Designing an antibody Fv against a Lar family restriction alleviation protein

The chemical problem at this site was to cover an exposed aromatic and aliphatic loop while also accommodating the acids, bases and histidines around it. Burying greasy side chains generally pays, but burying polar groups without partners has a cost. The target was a restriction alleviation protein of the Lar family. All structures and outcomes here are computed predictions, and none comes from an assay.

Target sequence: MKPMMNDDGLLECPFCGGISAYKDYCHHRSMHNVACGDCGCGTDEWLYEEGAVKSWNTRNGHLYTADDYKQDAVERANGL

Starting Fv: VH: EVQLVQSGAEVKKPGESLKISCQAFGYTFTDYFIEWIRQMPGQGLEWIGLINPEYSYANYNENFKGQATLSADKSSSTAYLQWSSLKASDTAMYFCARRTYHYDDDYDNKYWGQGTMVTVSS VL: DVVMTQTPLSLPVTPGEPASISCTSGQSRHPPILSFFLHWYLQKPGQSPKLLIYKASNRASGVPDRFSGSGSGTDFTLKISRVEAEDVGVYFCSQDMQLPFTFGQGTKLEIK

The predicted pose of the binder on its target:
Amino acid sequence: MKPMMNDDGLLECPFCGGISAYKDYCHHRSMHNVACGDCGCGTDEWLYEEGAVKSWNTRNGHLYTADDYKQDAVERANGL
Amino acid sequence: EVQLVQSGAEVKKPGESLKISCQAFGYTFTDYFIEWIRQMPGQGLEWIGLINPEYSYANYNENFKGQATLSADKSSSTAYLQWSSLKASDTAMYFCARRTYHYDDDYDNKYWGQGTMVTVSS
Amino acid sequence: DVVMTQTPLSLPVTPGEPASISCTSGQSRHPPILSFFLHWYLQKPGQSPKLLIYKASNRASGVPDRFSGSGSGTDFTLKISRVEAEDVGVYFCSQDMQLPFTFGQGTKLEIK
Repeated sequence: MKPMMNDDGLLECPFCGGISAYKDYCHHRSMHNVACGDCGCGTDEWLYEEGAVKSWNTRNGHLYTADDYKQDAVERANGL
Repeated sequence: EVQLVQSGAEVKKPGESLKISCQAFGYTFTDYFIEWIRQMPGQGLEWIGLINPEYSYANYNENFKGQATLSADKSSSTAYLQWSSLKASDTAMYFCARRTYHYDDDYDNKYWGQGTMVTVSS
Repeated sequence: DVVMTQTPLSLPVTPGEPASISCTSGQSRHPPILSFFLHWYLQKPGQSPKLLIYKASNRASGVPDRFSGSGSGTDFTLKISRVEAEDVGVYFCSQDMQLPFTFGQGTKLEIK
């Protein structure tokens, strides 16, 4: 039962289940986070976007990546 | 070629302040962070903090907040580390290093200044 | 803070023999993604640290293939297959995952 991943490569929210997660950036702090567009749940701030994204995409100690969803994308492109 | 050139060695007494410089060459100064790391004699490396020279916003290691102040001068492509009220335990080699804004597939966090030795003794 | 612990702290080696250095992360409240942010530096006597291995296992440009890095989770290893005299110095692991960035205590490699 892997979580759903949205088109931006971000998992469904662990609190509300929404798929509206997005990457955010504060220019003058130079910090990144990921937040849910539905409930406002988010990661702490990270110097690097890669850290924010990997933090958001880890559930129960397991890191989910776009590669885990490649077959779904191939099936969609082929009309399956 | 990318180069970071630091100011010369300093001998200080306890209670004095420090201001050391790190001048950047060979790249656009405002496109990268400058970070500062110190190394006490015969010991390991301690991260002090980093500054975004475009906005002059700094992130500090909490252990050095209130002692260290980072600044940058865009017109001279120079970053500064200031240290208030030095103690003998602040005797160390102080390094600056260039740090990428983006975490690339190839790792480009490899350009360090030559170091500035600061000796604090009575 | 992510505490990085190296063993051994002192590593005398006979030239031509292998060497192995361990780096282990301490207590953290972040996800198990450290291998993406774990790097090794070599500081030769009188020099600034030089990048040796990045992201746990990738050799930096110009680093001989006798150096290799491995590990995942919290446990990481740097190996030198055959130590040469030029390898003398202090080896540091580092993490740039979470502020403040941290380094291991360093491992002093020397020829016995």

Binder residues carry HC (heavy chain) or LC (light chain), and unprefixed residues belong to the target. Numbering runs sequentially along each chain rather than following an antibody scheme.

In the starting model, target L47 lay against HC F33, HC L50 and LC F101, while Y48 hydrogen-bonded to HC R99 and HC T100. CDR-H2 met the H28 to S30 stretch, and CDR-L1 lay along the helix carrying E50, G51, K54 and S55. A script chose the edits, applying each set to the current lead.

In trial 1, the HC Y57S/LC Q98R variant looked like a better binder than the starting design in the prediction. HC Y57 had rested against H28 and R29, whereas the small serine hydrogen-bonded to S30. LC Q98 had lacked a lasting contact, but arginine lay against W46 and hydrogen-bonded to the E45 backbone, plausibly helped by its reach. Both edits were carried forward.

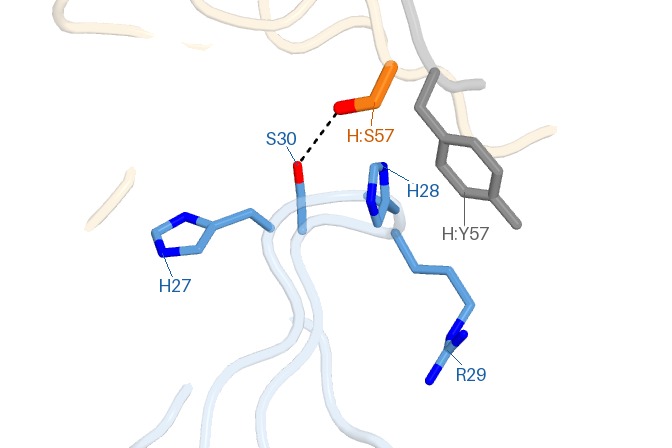
HC Y57S near H27, H28, R29 and S30, with the old side chain gray, the new one orange and target residues blue. These views use one predicted model apiece and draw its polar contacts as dashes; the text follows the consensus of the predictions, so the two can differ.

In trial 2, HC T100P/LC R98T was expected to weaken the complex. Proline preserved the backbone hydrogen bond from HC position 100 to Y48. The shorter LC T98 still touched W46 but lost the bond to E45, a possible cause of the decline. The current lead stayed.

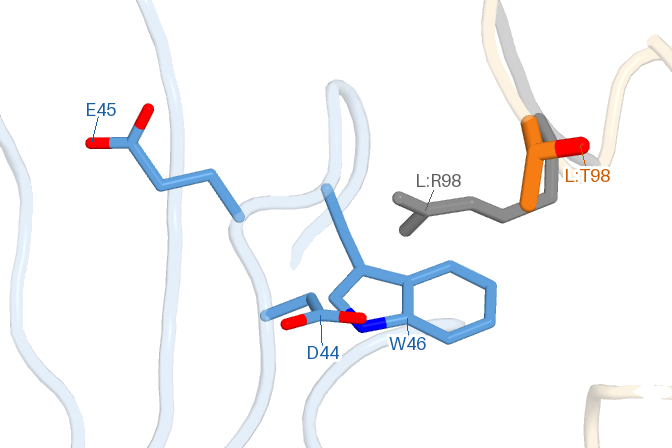
LC R98T near D44, E45 and W46.

Upon HC Y103R/LC P32E in trial 3, the complex was predicted to form about as readily. HC R103 kept the tyrosine's contact with Y48 and formed a salt bridge with E50, while LC E32 touched T58 as well as G61. LC R29 paired with D44 and LC H30 reached W46, but LC P31 left S55 and T58. Gains and losses may have cancelled, and neither edit was kept.

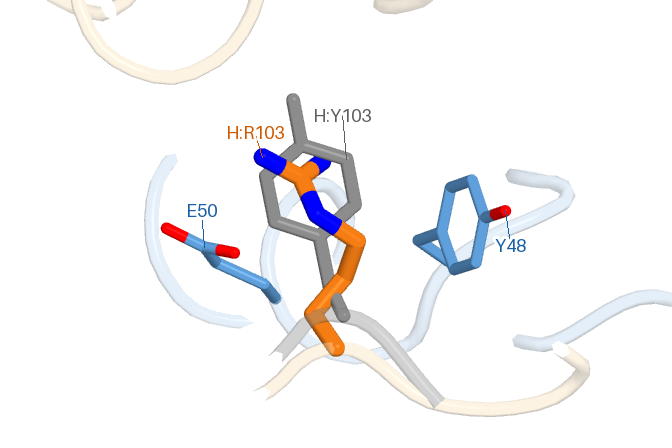
HC Y103R near Y48 and E50.

Trial 4 brought LC F37L/R98Y, and modelled binding was far worse. The LC F37 ring had covered E50 and G51, which leucine did not do. Glycine leaves a helix surface open, so a flat ring may fit there especially well. LC Y98 also kept W46 but lost the E45 bond, so either edit could have contributed. Both were dropped.

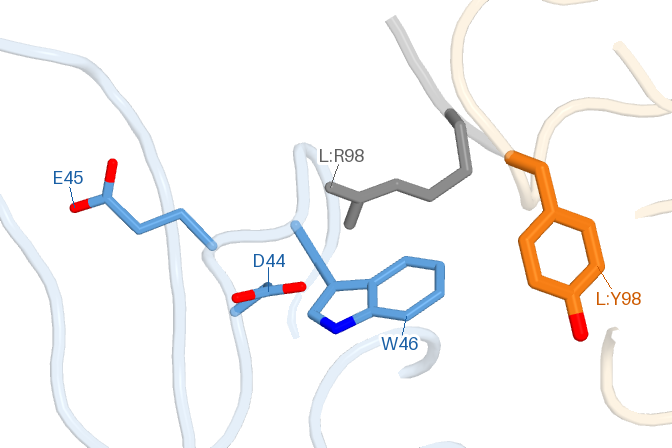
LC R98Y near D44, E45 and W46.

In trial 5, HC R99I/LC D96P looked like a far worse predicted binder than the current lead. HC R99 had both lain against Y48 and hydrogen-bonded to it. Isoleucine, shorter and without a side-chain donor, only grazed L47 and Y48. LC position 96 remained marginal, although proline could have strained its loop. The pair was discarded.

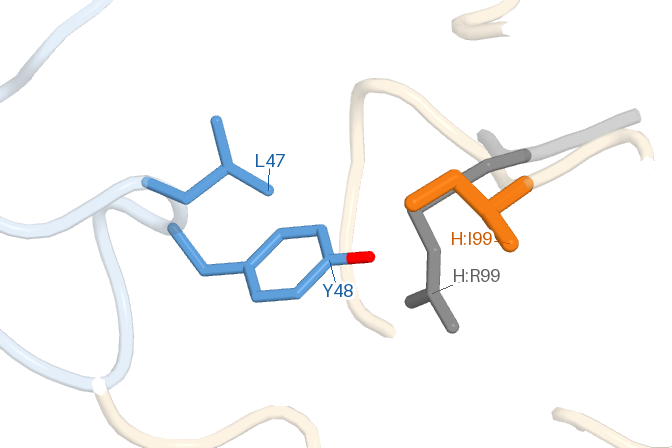
HC R99I near L47 and Y48.

Trial 6, HC S57Y/T100P, was expected to leave the complex about as strong. The restored tyrosine traded the S30 hydrogen bond for contact with H28 and R29, and HC N59 lost its bond to the R29 backbone. HC P100 again held Y48 through its backbone. Both positions seemed tolerant, unless opposing effects cancelled, and the current lead stood.

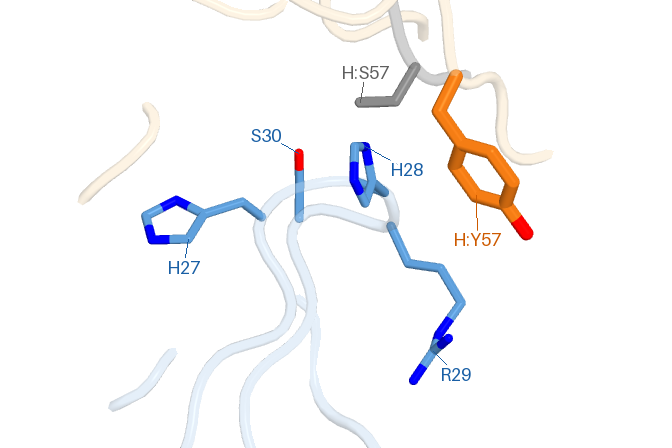
HC S57Y near H27, H28, R29 and S30.

With HC Y103S/LC P32L in trial 7, the complex was predicted to form more readily. HC S103 stayed against Y48 and hydrogen-bonded to E50, which the tyrosine had merely touched. LC L32 extended the proline's contact with G61 to H62. The surrounding loop rearranged much as in trial 3, so that shift alone probably did not explain the gain. This became the current lead.

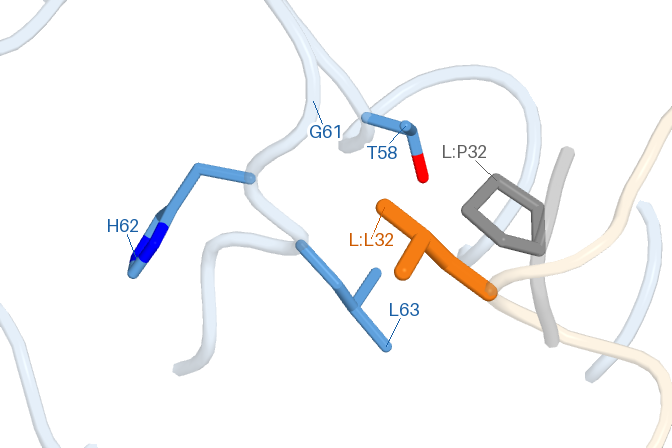
LC P32L near T58, G61, H62 and L63.

Trial 8 combined HC F33P/LC F37L, and computed binding was far worse. HC F33 had contacted S30 and L47, while LC F37 had covered Y48, E50 and G51. The variant could not be placed reliably on the target, so its contacts were unknown. Removing both rings may have left too little nonpolar support, and the edits were dropped.

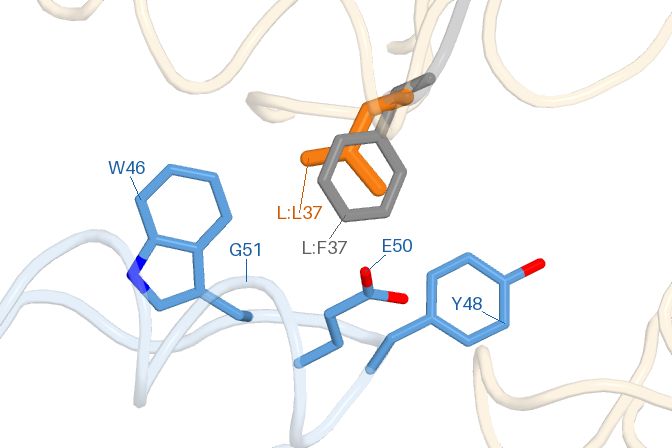
LC F37L near W46, Y48, E50 and G51.

The LC F37T/M97L variant of trial 9 looked like a far worse binder in the model. LC L97 touched W46 as methionine had, but the small LC T37 held none of the ring's contacts. LC I33 also left S55, LC F36 left L63, and LC R98 lost its E45 bond, suggesting a wider loosening. Neither edit was retained.

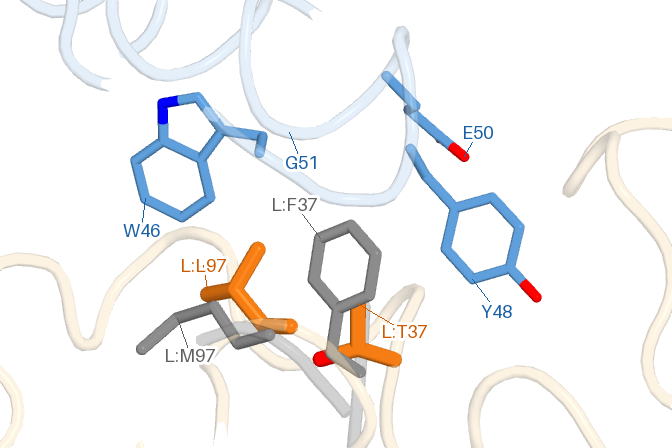
LC F37T/M97L near W46, Y48, E50 and G51.

In trial 10, HC N52A/LC D96K was expected to weaken the complex. Alanine could not replace the hydrogen bond from HC N52 to S30. LC position 96 still only brushed Y48, though reversing its charge may also have mattered. The current lead was unchanged.

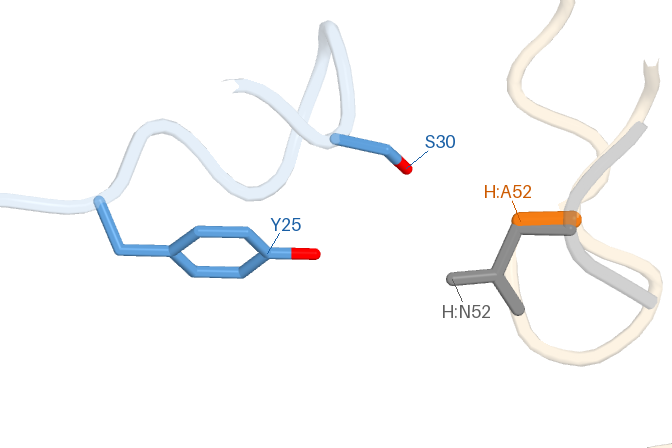
HC N52A near Y25 and S30.

Upon HC F33L/S103F with LC F101I in trial 11, the complex was predicted to form less readily. HC L33 and LC I101 scarcely reached L47, which both rings had contacted. HC F103 touched Y48 and E50 but had no hydroxyl for the acid, and LC K55 lost its salt bridge to E50. Any of these losses could have hurt, and all three edits were discarded.

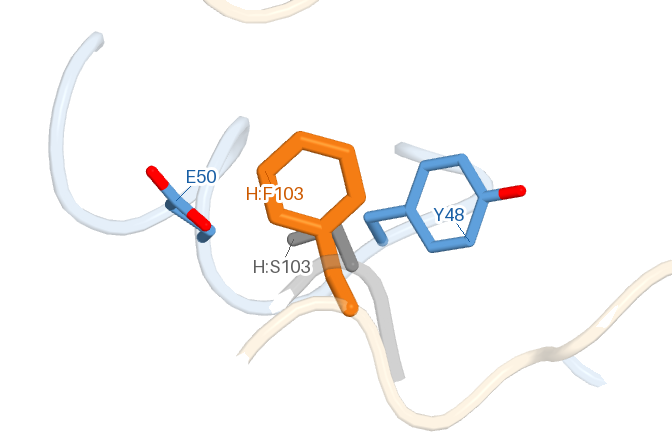
HC S103F near Y48 and E50.

Trial 12 introduced HC Y55E/T100P with LC K55R, and predicted binding was better. HC Y55 had only skimmed H27, whereas glutamate nestled against Y25 and H27 and hydrogen-bonded to both and to S30. A carboxylate plausibly suits this cluster of donors. HC P100 kept the Y48 backbone bond and LC R55 kept the E50 salt bridge. Glutamate made the clearest new contacts but was never tested alone, and all three edits entered the current lead.

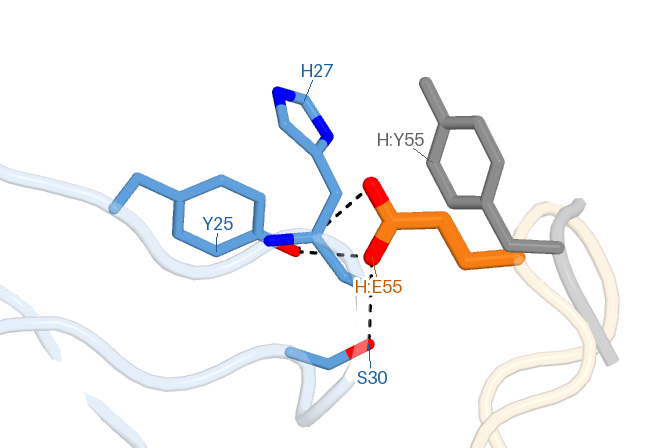
HC Y55E near Y25, H27 and S30.

In trial 13, HC R99F with LC P31K/L32N looked like a far worse predicted binder. HC F99 touched L47 and Y48 but lost the arginine's hydrogen bond. LC N32 exchanged contact with G61 and H62 for a bond to T58, and LC K31, like the proline, found no stable partner. LC R55 also came near K54, a potentially repulsive pairing. The set was dropped.

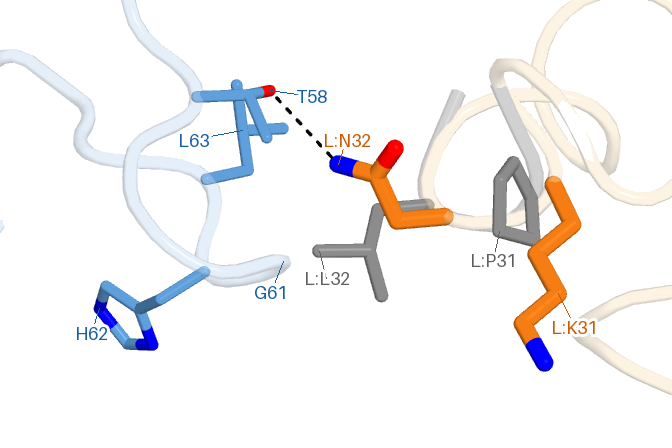
LC P31K/L32N near T58, G61, H62 and L63.

Trial 14, HC N59T/LC H30K, was expected to weaken the complex. The shorter HC T59 lost the bond to the R29 backbone, and flexible LC K30 only grazed W46, where the histidine ring had rested. A new salt bridge between LC R98 and D44 apparently did not compensate, so the current lead stayed.

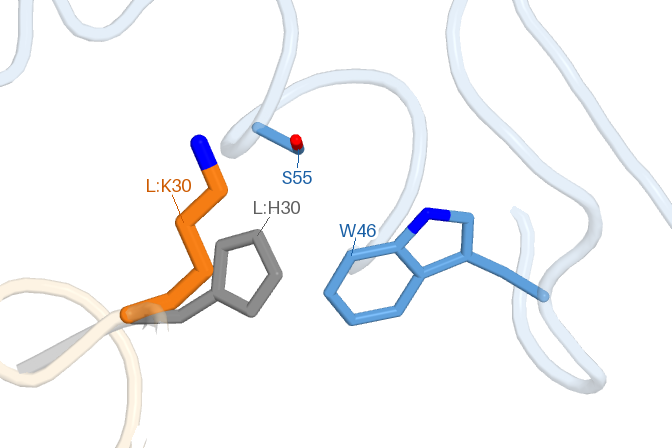
LC H30K near W46 and S55.

With HC R99Y/LC F37L in trial 15, the complex was predicted to form far less readily. HC Y99 retained a hydrogen bond to Y48 and also touched L47. LC L37 kept Y48 but lost E50 and G51, and its loop neighbors slipped from G61, S55 and L63. A bond to Y48 was therefore not enough in this combination, and neither edit was kept.

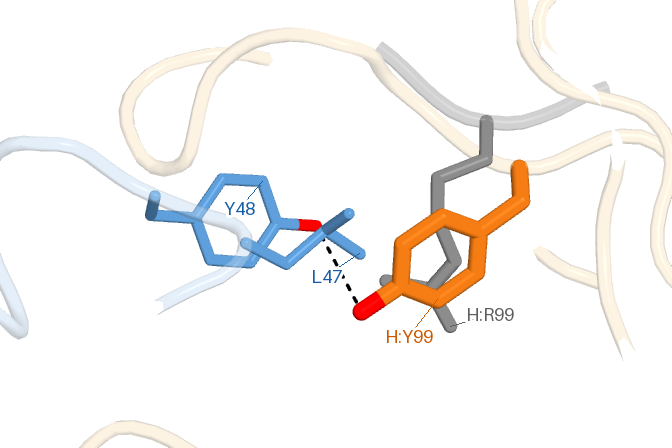
HC R99Y near L47 and Y48.

Trial 16 was LC L32R/R55L, and modelled binding was worse. LC R32 hydrogen-bonded to the G61 backbone but gave up the leucine's contact with H62. Uncharged LC L55 lost the E50 salt bridge, perhaps leaving that acid poorly compensated. Both edits were dropped.

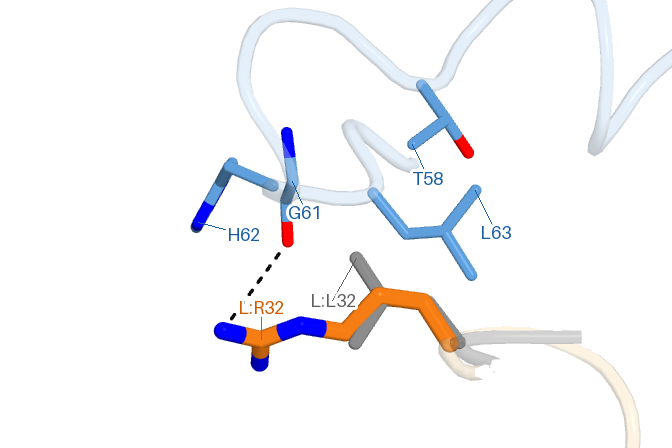
LC L32R near T58, G61, H62 and L63.

The best design overall came from trial 12 and carried HC Y55E/Y57S/T100P/Y103S with LC P32L/K55R/Q98R. It was predicted to bind far better than the start, with a confidently modelled interface.

Final Fv: VH: EVQLVQSGAEVKKPGESLKISCQAFGYTFTDYFIEWIRQMPGQGLEWIGLINPEESSANYNENFKGQATLSADKSSSTAYLQWSSLKASDTAMYFCARRPYHSDDDYDNKYWGQGTMVTVSS VL: DVVMTQTPLSLPVTPGEPASISCTSGQSRHPLILSFFLHWYLQKPGQSPKLLIYRASNRASGVPDRFSGSGSGTDFTLKISRVEAEDVGVYFCSQDMRLPFTFGQGTKLEIK

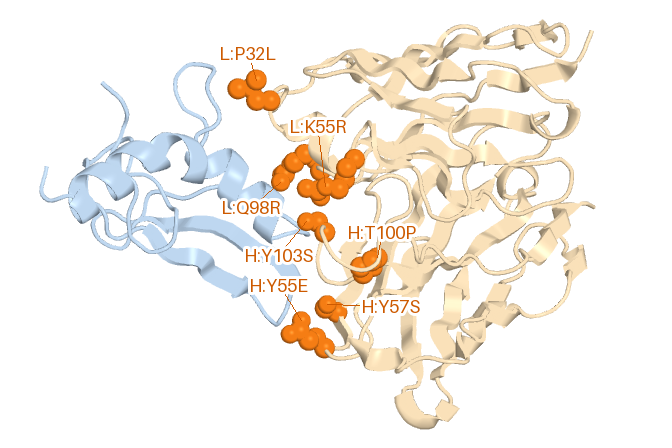
The final complex, with the target pale blue, the binder pale orange and side chains that differ from the start as orange spheres.

Since edits always came in groups, the preferences at single positions remain inferences. At the center, the predictions favored phenylalanine at LC 37 over Y48, E50 and G51, and arginine at HC 99 against Y48. Every variant replacing either was predicted to bind far worse. They also favored the rings of HC F33 and LC F101 around L47, and LC H30 and LC R98 beside W46, with the arginine reaching the E45 backbone.

Around that center, the predictions favored matched polar partners: HC E55 for Y25, H27 and S30, the amides of HC N52 and HC N59 for S30 and the R29 backbone, and HC S103 plus a basic residue at LC 55 for E50. Leucine at LC 32 appeared to suit G61 and H62, while HC 57 and HC 100 seemed more forgiving. They argued against shrinking the central aromatics, removing those polar partners, or assuming that an added salt bridge would make up for lost packing.